Client: The target is a stress-response A/B barrel domain-containing protein from Bacillales.

Target sequence: MKPTEATRHMRYEHMVFFKWKQNITRENESELVKELLCFKELIPGILDISAGHNITEEIDKIQGYTLGLRITFENQQALKGYAVHPVHQSFKEKIKGKYDNVLVMDYPIQN

Starting antibody Fv: VH: QVQLVQSGAEVKKPGASVKVSCKAFGYISPTSPIHWVRQAPGQGLEWVGWILFLIGKPNYAQKFQGRVTMTRDTSISTAYMELSRLRSDDTAVYYCARLLRRSDSRFIWGQGTMVTVSS VL: DIQMTQSPSSVSASVGDRVTIACRASESVYDYLNWYQQRPGKAPQLLIYAADNLQSGVPSRFSGSGSGTDFTLTINSLQPEDFATYYCQQAFYDFATFGGGTKLEIK

Consultant: Every structure and outcome here reflects a computed prediction of the interface, not a laboratory measurement.

Client: Numbering sequentially along the binder's heavy (HC) and light (LC) chains, I'm considering HC p.Ser103His with LC p.Tyr32Thr. The serine grazes target Glu74; the tyrosine rests against target Pro44 and Gln77. Worth it?

Consultant: Probably not; binding is predicted to fall sharply. No reliable pose emerges. Losing the tyrosine's packing may matter, but the edits cannot be separated. The starting design remains the template, our running best.

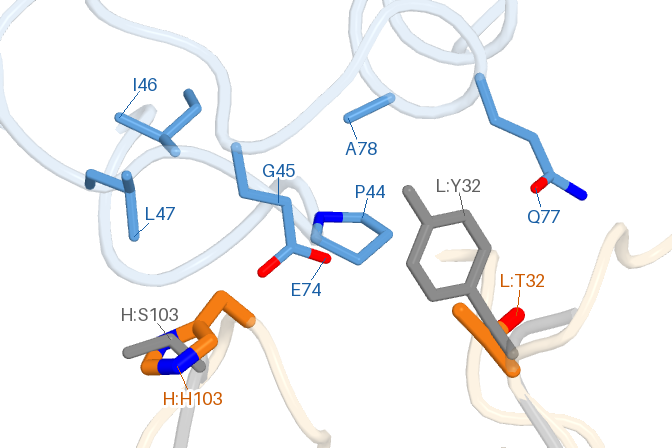
LC p.Tyr32Thr and HC p.Ser103His near target Pro44, Glu74 and Gln77, with old side chains gray, new ones orange and target residues blue. Only one of the repeated predictions is pictured each time, with dashes for its possible hydrogen bonds; the text follows the consensus of the predictions, so the two can differ.

Client: Is HC p.Ser103Glu, replacing that same serine beside target Glu74, a weaker or stronger partner?

Consultant: Much stronger, the prediction suggests. The glutamate forms a salt bridge with target Lys40, probably because it offers reach and negative charge that serine lacks. This design becomes the template.

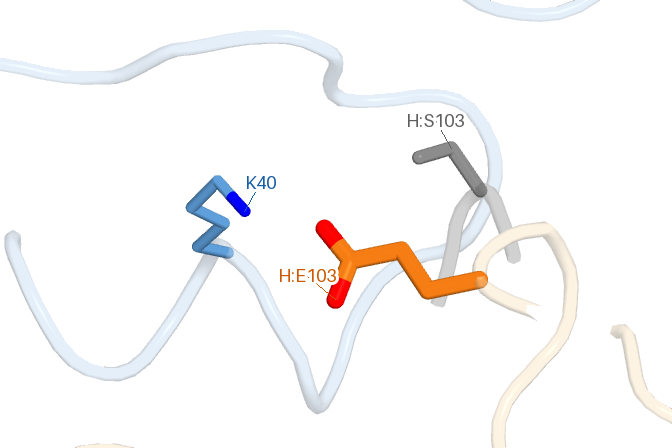
HC p.Ser103Glu beside target Lys40, with the old binder laid onto the new pose.

Client: HC Ile34 has no consistent target contact. LC Phe92 lies against target Gly81 and His85, its backbone hydrogen-bonding to the latter. Does HC p.Ile34Met with LC p.Phe92Tyr weaken the interaction?

Consultant: Yes, predicted binding weakens greatly, so the template stays. The methionine makes no lasting contact either. The tyrosine keeps the old contacts, adding target Pro44 and a hydrogen bond to target Gly81's backbone. Those gains don't explain the loss, and this design isolates neither edit.

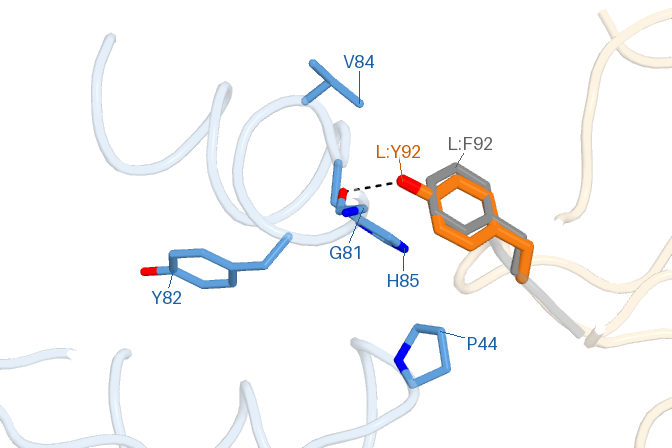
LC p.Phe92Tyr with target Pro44, Gly81 and His85.

Client: HC Pro33 sits against target Glu41 and Leu42, while HC Leu99 has no stable contact. Say whether HC p.Pro33Ala with HC p.Leu99Met hurts or helps.

Consultant: It helps predicted binding, and both edits join the template. Each new residue only brushes target Glu41. This template also shows a salt bridge from HC Arg98 to that glutamate, so the loops may settle more favorably, though neither edit can take sole credit.

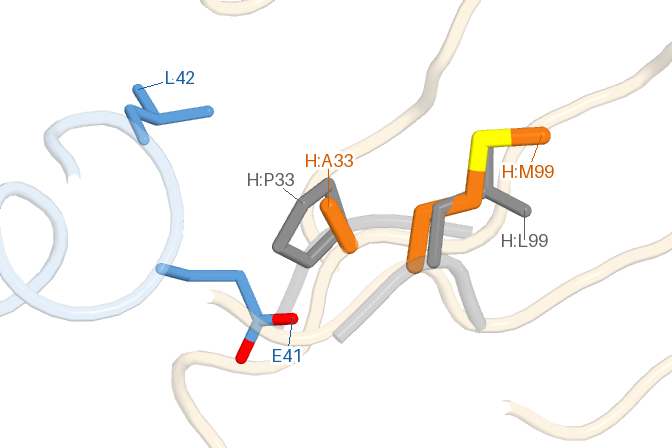
HC p.Pro33Ala and HC p.Leu99Met near target Glu41 and Leu42.

Client: LC Phe92 now touches target Pro44, Gly81 and His85. Is LC p.Phe92Trp worth making?

Consultant: Probably not; a large drop in binding is predicted, and the template stands. Tryptophan additionally reaches target Val84 and Pro86, but the pose shifts and the salt bridge from HC Arg98 to target Glu41 disappears. The bigger ring seems to fit only at the expense of contacts elsewhere.

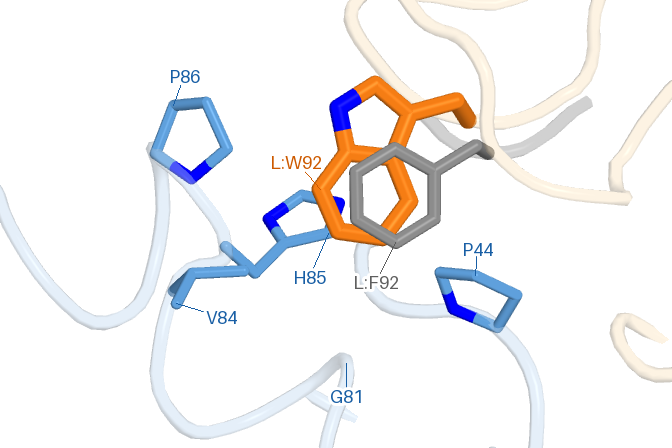
LC p.Phe92Trp among target Pro44, Gly81, Val84, His85 and Pro86.

Client: Starting from those same phenylalanine contacts, does LC p.Phe92Tyr alone make a weaker or stronger partner?

Consultant: Far weaker, as modelled, so phenylalanine stays. Tyrosine hydrogen-bonds to the backbone of target Gly81 and His85, while HC Arg98 loses its salt bridge and HC Arg101 leaves target Pro44. Accommodating the hydroxyl may cost more than its bonds return. This edit could also account for the earlier setback alongside HC p.Ile34Met.

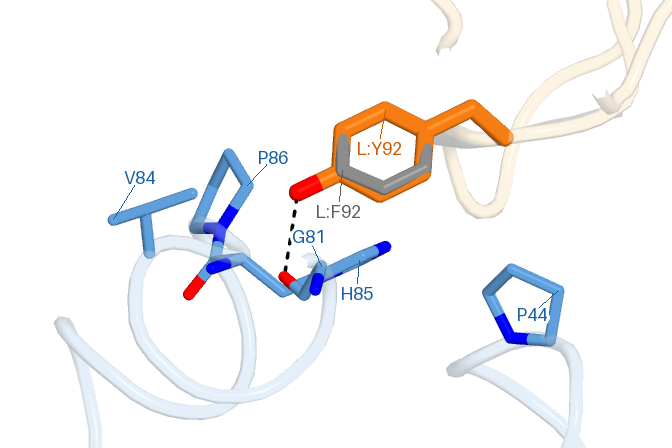
LC p.Phe92Tyr beside target Pro44, Gly81, His85 and Pro86.

Client: LC Tyr30 lies against target Gln77 and Gly81. Does LC p.Tyr30Gly weaken the interaction?

Consultant: Yes, severely in the prediction, and the template is unchanged. Glycine scarcely reaches target Gln77, and the HC Arg98 salt bridge goes too. The ring probably supplies a broad surface against this target helix, and glycine may also loosen the binder's loop.

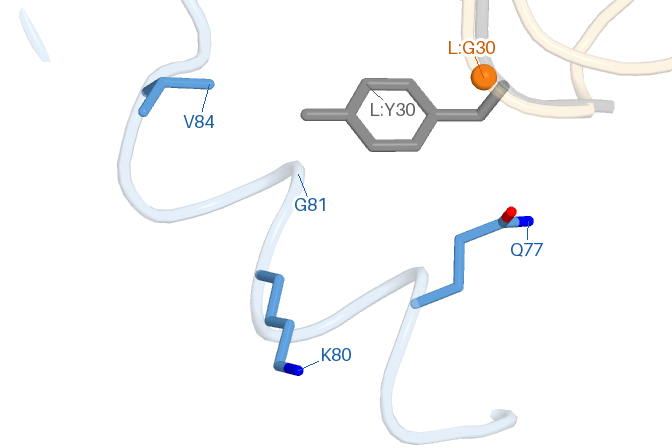
LC p.Tyr30Gly facing target Gln77, Lys80, Gly81 and Val84.

Client: In the current template, HC Glu103 only skims target Leu47. Does reverting it with HC p.Glu103Ser hurt or help?

Consultant: It hurts predicted binding, so glutamate stays. Serine lightly touches target Gly45 and Glu74, while HC Arg98's salt bridge and LC Asp31's hydrogen bond to target Gln77 vanish. Glutamate is thus preferred even without its earlier bridge to target Lys40, perhaps through longer-range attraction or an effect on loop shape.

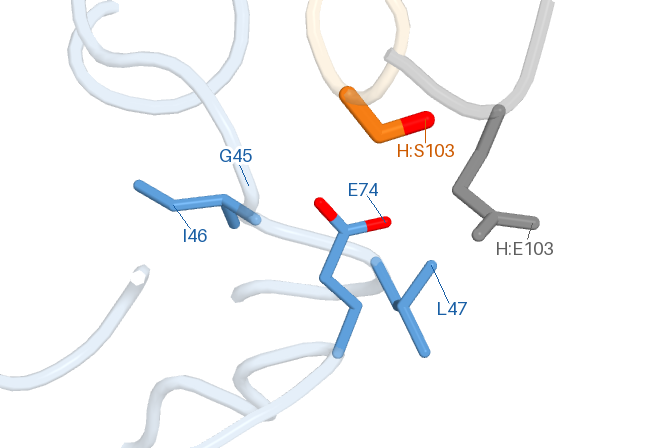
HC p.Glu103Ser near target Gly45, Leu47 and Glu74, with the old binder laid onto the new pose.

Client: I'm thinking about HC p.Leu54Phe with HC p.Arg98Tyr. The leucine meets target Lys34 and Cys38, and the arginine pairs with target Glu41. Worth it?

Consultant: Probably not; binding is expected to fall, so neither is kept. Phenylalanine finds no steady contact, and tyrosine merely grazes target Glu41. Losing either the helix packing or the charge pair could be responsible.

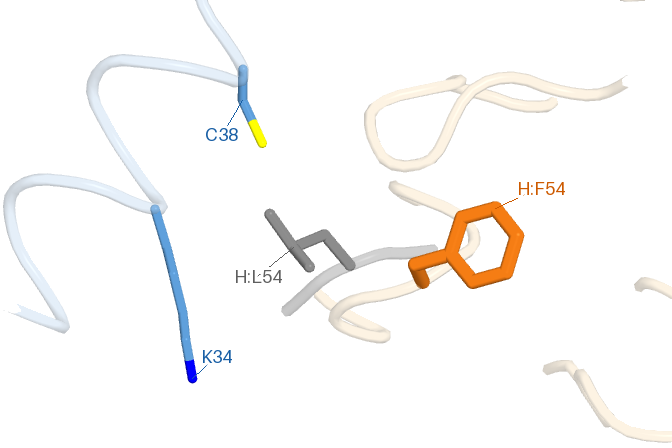
HC p.Leu54Phe with target Lys34 and Cys38.

Client: HC Ala33 brushes target Glu41, and LC Phe92 contacts target Pro44, Gly81 and His85. Is HC p.Ala33Leu with LC p.Phe92Leu a weaker or stronger partner?

Consultant: Much weaker, by prediction, and the template holds. HC Leu33 settles against target Glu41 and Leu42, but LC Leu92 retains only a faint touch on target Pro44. LC Tyr30 and LC Asp94 also lose contacts. The missing aromatic ring is a plausible cause, though HC Leu33 may contribute.

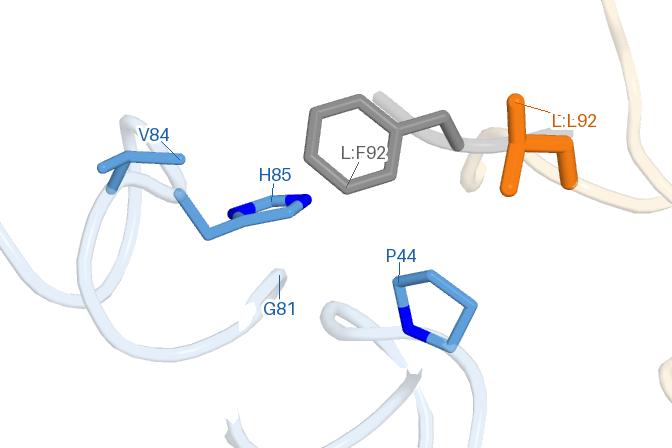
LC p.Phe92Leu near target Pro44, Gly81 and His85.

Client: HC Ser32 just reaches target Glu41, and LC Tyr93 leans on target Pro86. Does HC p.Ser32Arg with LC p.Tyr93Glu weaken the interaction?

Consultant: Yes, computed binding drops steeply, so both are left out. Arginine still only grazes target Glu41, forming no salt bridge, and glutamate hardly meets target His85 and Pro86. A carboxylate probably suits proline's nonpolar ring poorly, but its effect isn't isolated.

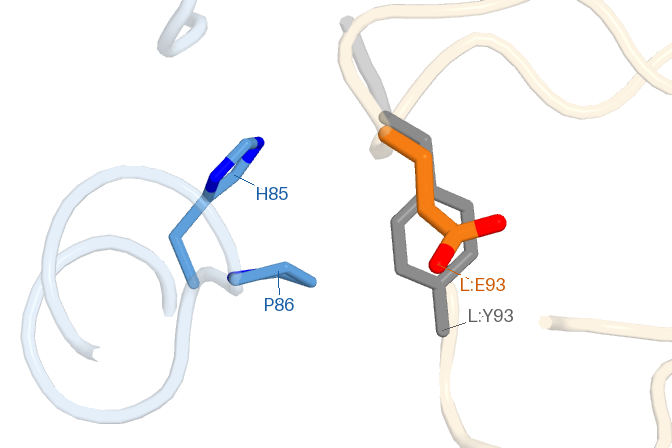
LC p.Tyr93Glu beside target His85 and Pro86.

Client: Say whether LC p.Phe92Ser, replacing the ring against target Pro44, Gly81 and His85, hurts or helps.

Consultant: It hurts predicted binding badly, and the template stays. The pose is too uncertain to assign contacts. A small polar side chain presumably cannot replace the ring's packing.

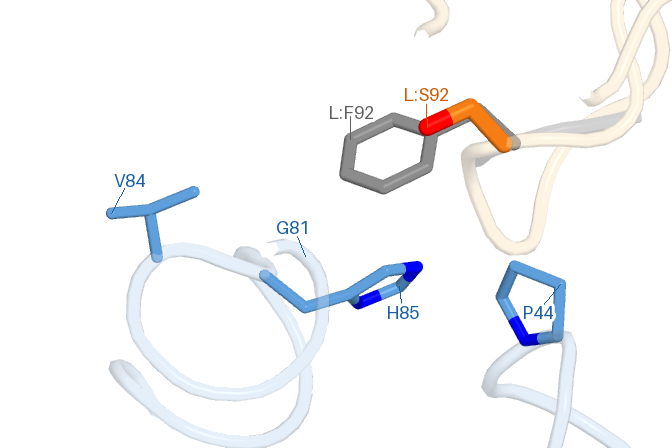
LC p.Phe92Ser with target Pro44, Gly81, Val84 and His85.

Client: What about HC p.Ser32Thr with HC p.Ile55Leu? The serine skims target Glu41, and the isoleucine rests on target Lys34. Worth it?

Consultant: Probably, yes. A gain in binding is predicted, and both enter the template. Threonine's contact remains marginal, but leucine spans target Lys34, Glu35 and Cys38, and LC Tyr32 picks up target Gln77. Leucine's different branching may fit the helix better, although threonine could share the credit.

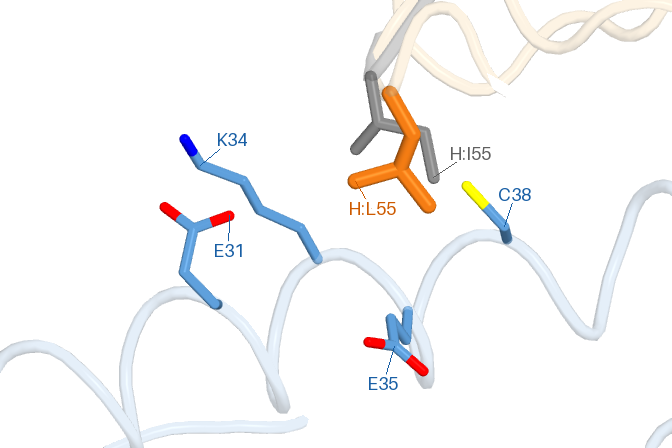
HC p.Ile55Leu alongside target Glu31, Lys34, Glu35 and Cys38.

Client: HC Met99 grazes target Glu41, while LC Tyr32 touches target Pro44 and Gln77. Is HC p.Met99Ile with LC p.Tyr32Ile a weaker or stronger partner?

Consultant: Far weaker, it appears from the prediction, so neither carries forward. HC Ile99 has no persistent contact, and LC Ile32 keeps target Pro44 but loses Gln77. Spanning both may take tyrosine's long ring, though both designs replacing it include another edit.

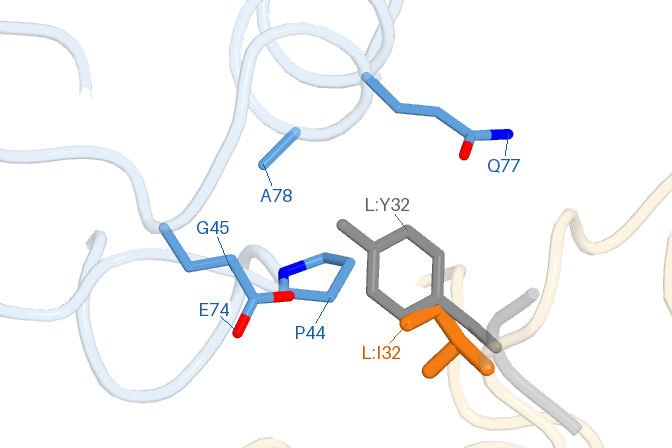
LC p.Tyr32Ile near target Pro44, Glu74 and Gln77.

Client: Does LC p.Tyr93Phe, at the tyrosine lying against target Pro86, weaken the interaction?

Consultant: Yes, modelled binding weakens, so tyrosine stays. Phenylalanine still meets target Pro86, while LC Tyr32 loses target Gln77. The hydroxyl seems to matter, but the local contacts don't show why.

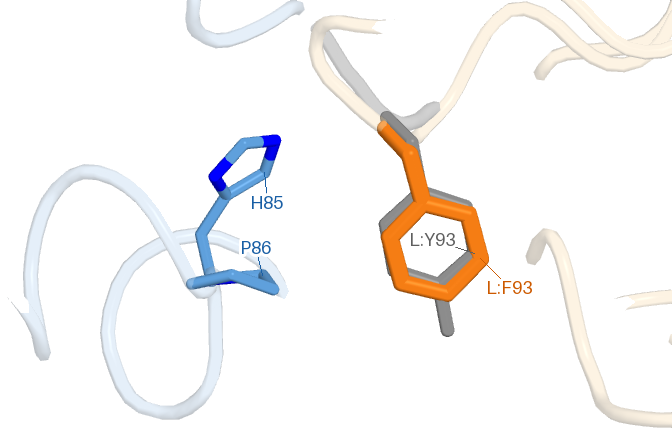
LC p.Tyr93Phe facing target His85 and Pro86.

Client: Which design ranks best overall?

Consultant: The one carrying HC p.Ser32Thr, p.Pro33Ala, p.Ile55Leu, p.Leu99Met and p.Ser103Glu, with LC unchanged. It is predicted to bind far better than the start, with a confidently modelled interface.

Its sequence: VH: QVQLVQSGAEVKKPGASVKVSCKAFGYISPTTAIHWVRQAPGQGLEWVGWILFLLGKPNYAQKFQGRVTMTRDTSISTAYMELSRLRSDDTAVYYCARMLRREDSRFIWGQGTMVTVSS VL: DIQMTQSPSSVSASVGDRVTIACRASESVYDYLNWYQQRPGKAPQLLIYAADNLQSGVPSRFSGSGSGTDFTLTINSLQPEDFATYYCQQAFYDFATFGGGTKLEIK

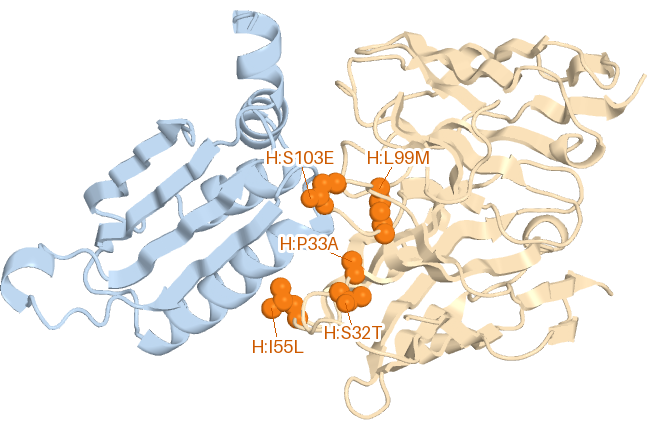
The whole final complex, with the target pale blue, the binder pale orange and side chains that differ from the start as orange spheres.

Client: What does this target want from a binder?

Consultant: The predictions favor aromatic LC residues: Tyr30 against target Gln77 and Gly81, Tyr32 against target Pro44 and Gln77, Phe92 against target Gly81 and His85, and Tyr93 against target Pro86. LC Asp31 adds a backbone hydrogen bond to target Gln77, and LC Asp94 meets target Leu42 and Val87.

Along the target helix from Lys34 to Leu42, they favor largely nonpolar packing by HC Thr31, Trp50, Leu52, Leu54 and Leu55. Target Glu41 takes a salt bridge from HC Arg98 and a backbone hydrogen bond from the small HC Ala33, while HC Arg101 lies across target Lys40, Glu41 and Pro44. At HC position 103, glutamate is preferred to serine even without a lasting contact.

They argue against trading the LC rings for smaller or charged side chains, removing LC Tyr93's hydroxyl, or enlarging LC Phe92, where extra contacts come with much weaker predicted binding.